Student: The target is amidophosphoribosyltransferase from Rhodobacterales: MSATNPTTAQAATQTYQAPLRPMSLIGIFKGGDADRILMRNRGGDIVALVEGEPNDGLTLTEAGEGWAMVMEGATIHRLVIG
The starting design is a 74-residue minibinder: SELRRTVRRMLAIRDALAEHGITVTFSLPGGMSLDELAALVERGDRNVFREFDPRQSPEDLDALEPEAAEILRQ

The predicted pose of the binder on its target:
């Protein structure tokens, strides 16, 4: 959602704000019965995923040190820490 | 400071999970480790305080604590 002019863009930007770090990792938990992550979804909302269990249209398929593979529909996202 | 308190909370989460065999990796600026961030904070490194966005970290930490607690409950 790009601005069209400074005044209008500022009002629209303040009324419409881009989601906070969409599709990003917050934390990776390894060592339990299944790997888990916390991430921000496309809307910027925080969701928890357990390996193999769909949630919010997302499925954690694999997690490693500093990375996670998340399926969204037909897309596989490779998310990295940082 | 608030950053120092945030780091102490993250260290506590990591330590509690580690006692149960769970390794947690936090998403931190520049991909640094929690130990690296803690060392910078203890030294009073002003660059880490400028790069750290406390609004992002408190919300992320507020989500991490309940998730960690749920894991430990099982």
């Amino acid at each position: 959602m790009s601005a069209t002019n400074p005044t209008t863009a500022q009002a629209a930007t303040q009324t419409y704000q881009a989601p906070l770090r969409p599709m990003s990792l917050i934390g990776i938990f390894k060592g339990g019965d299944a790997d888990r992550i916390l991430m921000r979804n496309r809307g910027g909302d925080i969701v928890a995923l357990v390996e193999g269990e769909p949630n919010d249209g997302l499925t954690l398929t694999e997690a490693g040190e500093g990375w996670a593979m998340v399926m969204e529909g037909a897309t596989i996202h490779r998310l990295v820490i940082g | 400071s608030e950053l120092r308190r945030t780091v102490r909370r993250m260290l506590a989460i990591r330590d509690a999970l580690a006692e149960h065999g769970i390794t947690v990796t936090f998403s931190l600026p520049g991909g640094m480790s929690l130990d690296e961030l803690a060392a910078l904070v203890e030294r009073g490194d002003r660059n880490v305080f400028r790069e750290f966005d406390p609004r992002q970290s408190p919300e992320d930490l507020d989500a991490l604590e309940p998730e960690a607690a749920e894991i430990l409950r099982q």

Tutor: Every structure and outcome here is predicted, and none comes from a measurement.

Student: The binder's Gln56, in a loop, only grazes target Arg21. Does Gln56Pro make the binder less effective?

Tutor: Yes, it is predicted to be far less effective, and no reliable bound arrangement emerges. Proline may restrict the backbone just ahead of helix 4.

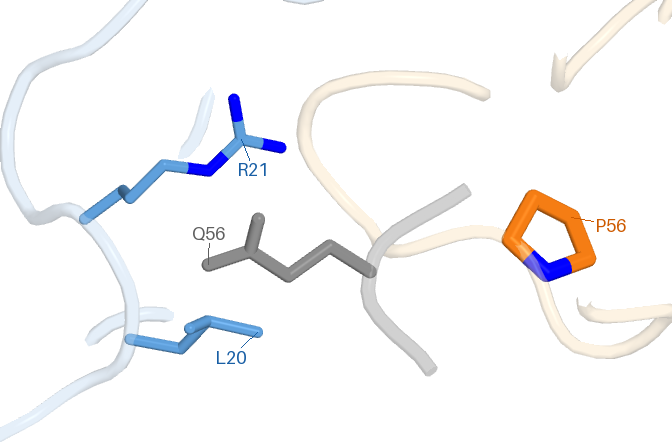
Gln56Pro is overlaid on the starting pose near target Leu20 and Arg21, with the old side chain gray, the new one orange and target residues blue. The close-ups each come from a single predicted structure, whose polar contacts are dashed; the text goes by what most predictions agree on, which may be fewer bonds.

Student: Loop residue Ser27 hydrogen-bonds to the backbone of target Leu25 and Gly82, pairs backbones with Ile26, and rests against Ile26 and Ile81. Suppose Ser27Leu were present. Would this be a poorer binder?

Tutor: Yes, a much poorer one is expected. The candidate cannot be placed on the target with confidence, probably because leucine is too bulky for this spot.

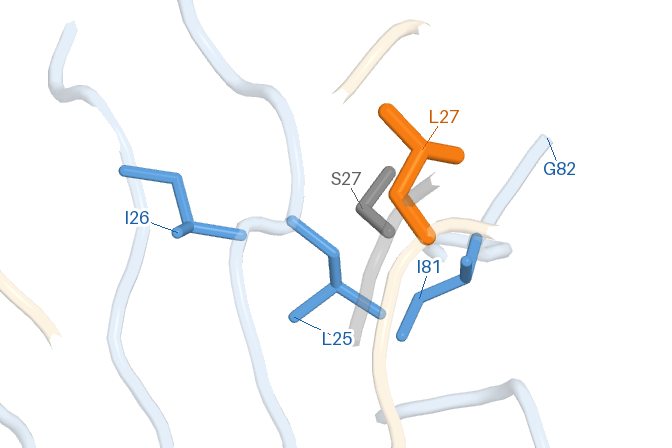
Ser27Leu is shown with target Leu25, Ile26, Ile81 and Gly82.

Student: Leu17, in helix 1, lies against target Phe29. How does Leu17Met change affinity?

Tutor: Predicted affinity falls sharply. Methionine still meets Phe29, but binder Thr25 loses contact with target Ile81, and binder Ser27 loses its bond to target Leu25. The longer side chain may shift how the binder sits.

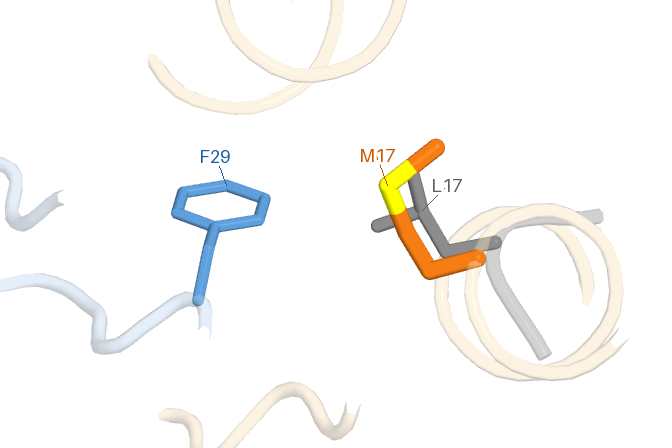
Leu17Met appears beside target Phe29.

Student: If the binder carried Ser27Tyr, replacing the serine bonded to target Leu25, Ile26 and Gly82, would binding get stronger?

Tutor: No, modelled binding weakens greatly. Tyrosine touches target Ile81 and Gly82, but the hydrogen bonds disappear, as does binder Asp60's salt bridge to target Arg21. The ring probably pushes the backbones apart.

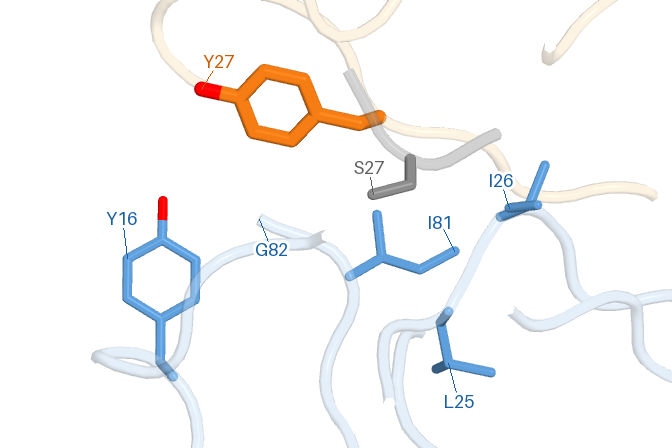
Ser27Tyr is drawn with target Tyr16, Leu25, Ile26, Ile81 and Gly82.

Student: What do you predict for target engagement with Ser27Ala, at that same site against target Ile26 and Ile81?

Tutor: Stronger engagement is predicted, and this candidate becomes the current lead. Alanine gives up the bonds to target Leu25 and Gly82 but keeps the backbone pairing with Ile26 and contact with both isoleucines. Small size seems to matter more than the hydroxyl.

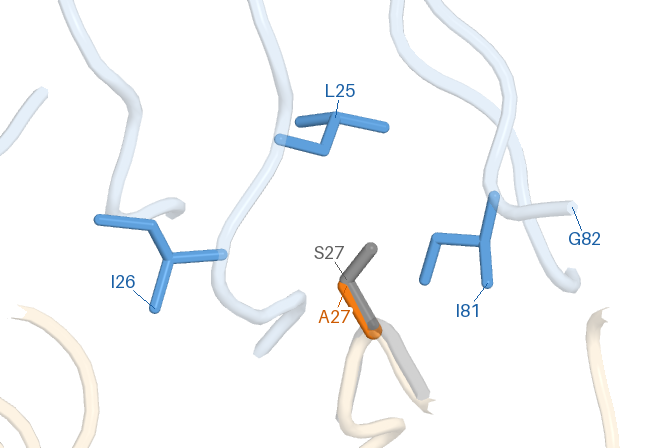
Ser27Ala is shown among target Leu25, Ile26, Ile81 and Gly82.

Student: In the current lead, Asp60 of helix 4 touches target Ile26 and forms a salt bridge with Arg40. The binder's terminal Gln74 brushes target Asp33 and Arg36. Do Asp60His and Gln74Arg together make it less effective?

Tutor: Yes, computed binding is far weaker. His60 contacts target Ala18 and Ile26 without the salt bridge, Arg74 puts positive charge near target Arg36, and binder Glu67 loses contact with target Leu38. Either charge change could be responsible.

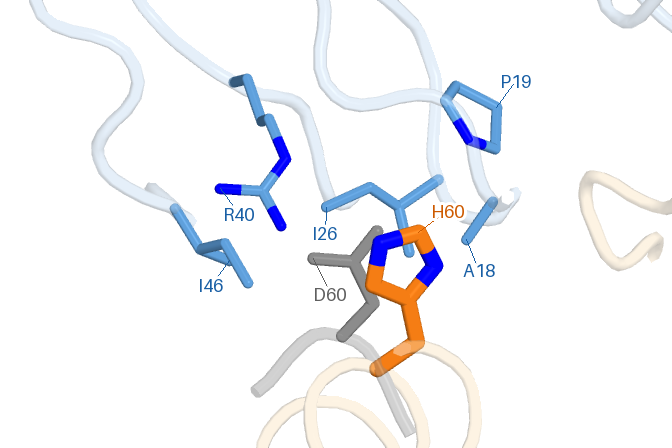
Asp60His is shown near target Ala18, Ile26 and Arg40, with the earlier binder overlaid on the new pose.

Student: Suppose Leu17Ile and Asp60Ser were present, changing the leucine on target Phe29 and the aspartate on target Ile26 and Arg40. Would the binder be poorer?

Tutor: Yes, it is predicted to be much poorer. Ile17 still meets Phe29, while Ser60 only skims target Ile26, Leu38, Arg40 and Ile46. The missing salt bridge is a plausible cause, though isoleucine's branching may also contribute.

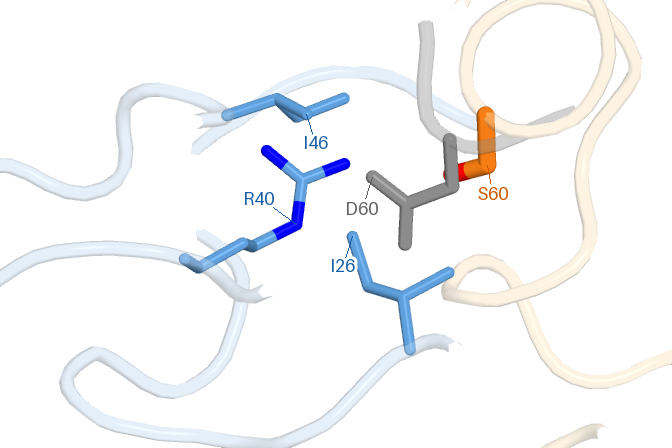
Asp60Ser appears with target Ile26, Arg40 and Ile46, with the earlier binder superimposed on the new pose.

Student: Thr6, in helix 1, has no lasting contact with the target. How does Thr6Ala change affinity?

Tutor: It raises predicted affinity and joins Ser27Ala in the current lead. Alanine makes no lasting contact either, so the interface does not explain the gain. It may stabilize the helix, which suits alanine better than threonine.

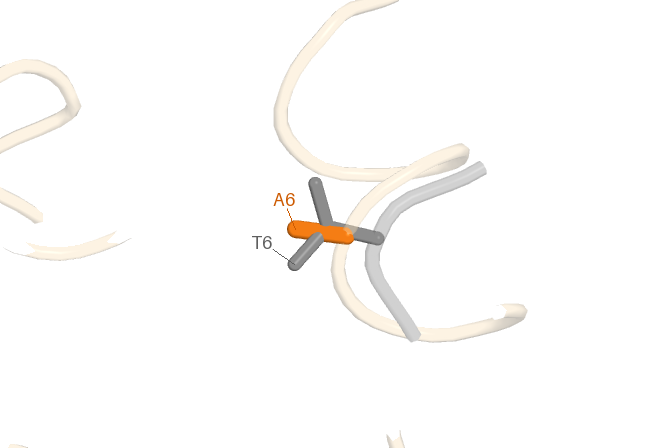
Thr6Ala is shown with no target residue near enough to draw.

Student: Arg55, in helix 3, has no consistent target contact. Glu67, in helix 4, leans on target Phe29 and Leu38 and forms a salt bridge with Arg36. With Arg55Asn and Glu67Ile, would binding get stronger?

Tutor: No, it is expected to weaken. Asn55 grazes target Arg21, and Ile67 contacts target Phe29, Leu38 and Ala48 but cannot pair with Arg36. That loss may matter, although this candidate alone cannot separate the two mutations.

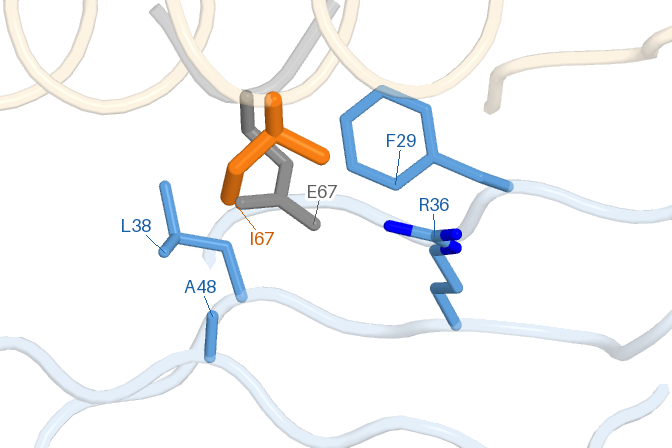
Glu67Ile is drawn with target Phe29, Arg36, Leu38 and Ala48.

Student: The current lead's Asp60 bridges to both target Arg21 and Arg40 and touches Ile26. What should Asp60Thr do to engagement?

Tutor: The prediction is weaker engagement. Threonine keeps the Ile26 contact but loses both salt bridges, suggesting that negative charge is valuable here.

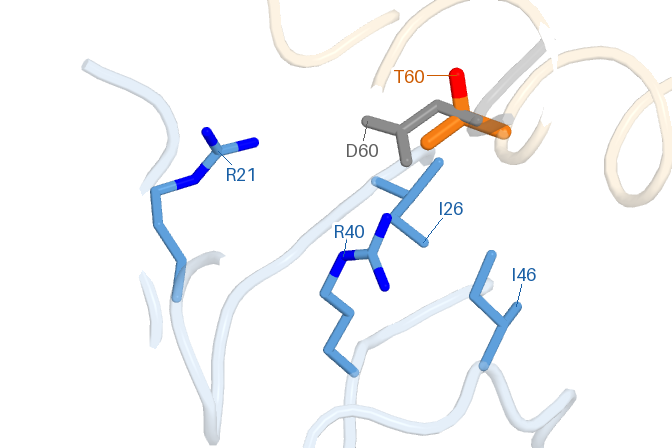
Asp60Thr appears with target Arg21, Ile26, Arg40 and Ile46.

Student: Does Glu67Ile alone, replacing the glutamate against target Phe29, Leu38 and Arg36, make the binder less effective?

Tutor: Yes, it is modelled as less effective. Isoleucine contacts target Phe29, Leu38 and Ala48, and binder Ala63 now reaches Leu38 too. The added nonpolar contact apparently does not repay the lost salt bridge.

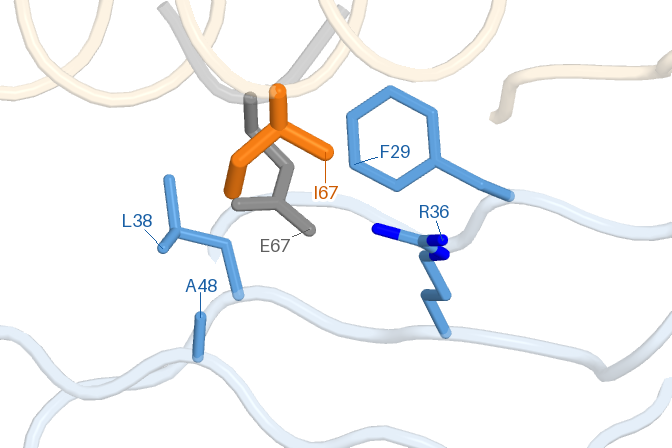
Glu67Ile is shown beside target Phe29, Arg36, Leu38 and Ala48.

Student: Suppose Glu67Lys reversed the charge of that same partner of target Arg36. Would the binder be poorer?

Tutor: Yes, far poorer in the prediction. Lysine only brushes target Leu38 and Ala48, losing both the salt bridge and the Phe29 contact. Repulsion from Arg36 probably turns it away.

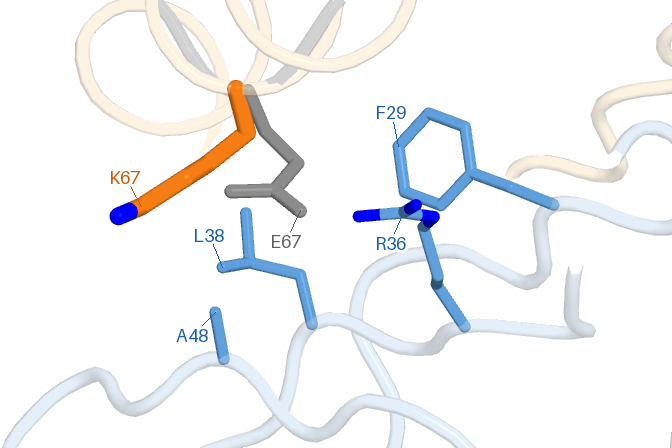
Glu67Lys is drawn near target Phe29, Arg36, Leu38 and Ala48.

Student: Glu59, in helix 4, forms a salt bridge with target Arg40 and touches Ile46. How does Glu59Ser change affinity?

Tutor: Predicted affinity is about unchanged, so the current lead stays. Serine hydrogen-bonds to Arg40, which may suffice with binder Asp60 supplying negative charge next door.

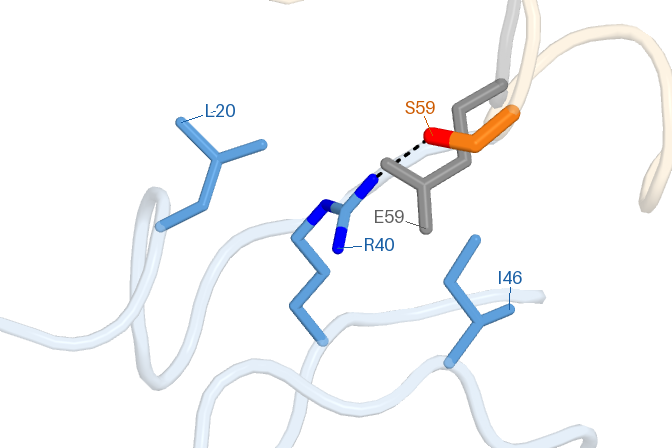
Glu59Ser appears with target Leu20, Arg40 and Ile46.

Student: Asp53, in helix 3, makes no persistent target contact. If the binder carried Asp53Met, would binding get stronger?

Tutor: No, computed binding stays about the same, and the mutation is not kept. Methionine finds no regular partner either, which probably explains the indifference.

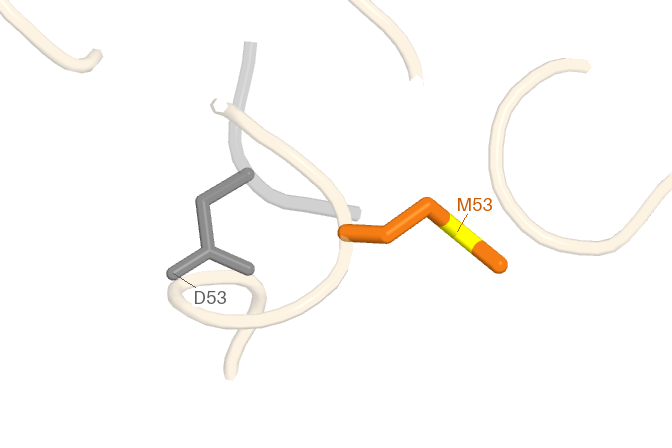
Asp53Met is shown with no target residue within drawing range.

Student: Thr23, in the binder's strand, shares a backbone hydrogen bond with target Lys30. What do you predict for engagement with Thr23Tyr?

Tutor: Essentially no change is expected, and the current lead keeps threonine. Tyrosine preserves the bond, presumably because it needs only backbone atoms.

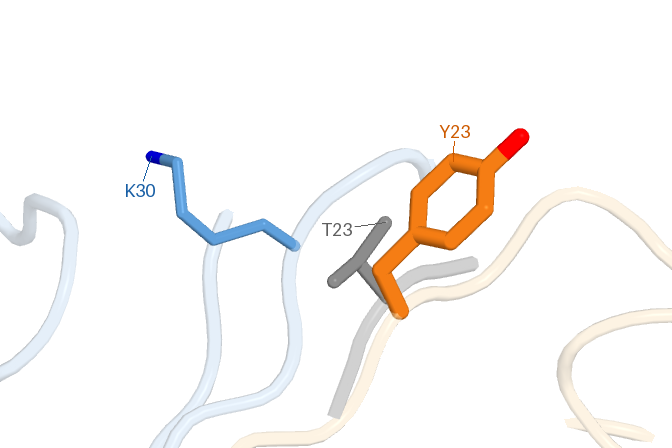
Thr23Tyr is drawn beside target Lys30.

Student: The binder's Gly31, in a loop, lightly touches target Ile81 and Gly82. Does Gly31Leu make it less effective?

Tutor: Yes, predicted binding weakens. Leucine makes no sustained target contact. Such faint contacts explain little, but the loop may need glycine's backbone freedom.

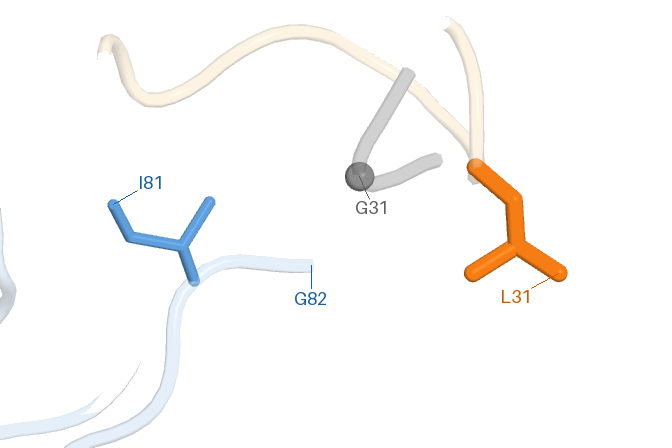
Gly31Leu appears with target Ile81 and Gly82.

Student: Neither Glu2 in helix 1 nor Pro66 in helix 4 consistently touches the target. Suppose Glu2Asp and Pro66Arg were present. Would the binder be poorer?

Tutor: No, it is predicted to be better, and both mutations enter the current lead. Neither new residue has a steady target partner, so contacts do not explain this. Removing proline might steady helix 4, but neither mutation can be credited alone.

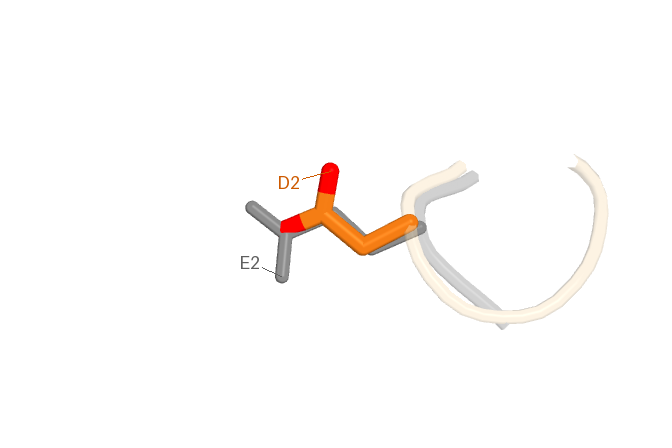
Glu2Asp is shown with no target residue close enough to include.

Student: Which design comes out best overall?

Tutor: The one carrying Glu2Asp, Thr6Ala, Ser27Ala and Pro66Arg. It is predicted to be far better than the start, with a confidently modelled interface. Its sequence is: SDLRRAVRRMLAIRDALAEHGITVTFALPGGMSLDELAALVERGDRNVFREFDPRQSPEDLDALEREAAEILRQ

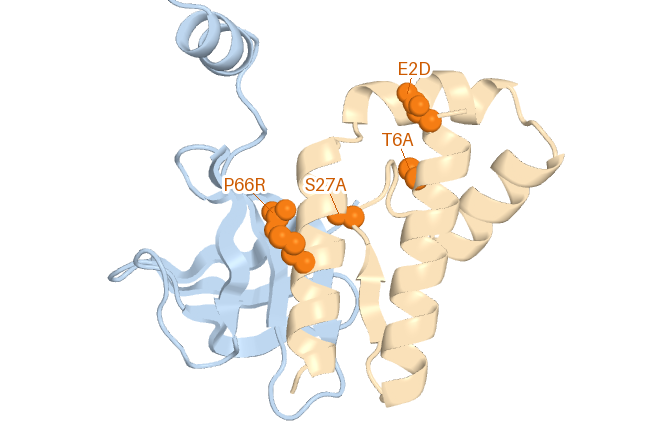
The final complex shows the target in pale blue and the binder in pale orange, with side chains that differ from the start as orange spheres.

Student: What does this target want from a binder?

Tutor: The predictions favor backbone pairing between binder positions 23, 25 and 27 and target Lys30, Ile28 and Ile26. Position 23 tolerates tyrosine, but 27 does best with alanine and poorly with bulky leucine or tyrosine.

They also favor nonpolar cover for target Phe29, supplied by binder Leu17, Val24, Leu64 and Ile71, where even methionine at 17 is costly. Beside that patch, acidic binder residues meet target arginines: Asp60 pairs with Arg40, and Glu67 with Arg36. Removing or reversing those charges is disfavored, whereas binder position 59 accepts serine.

In the binder's loops, the predictions argue against proline at 56 and leucine at 31. Away from the interface, they favor Ala6 and the combination of Asp2 and Arg66, possibly because these support the binder's own helices.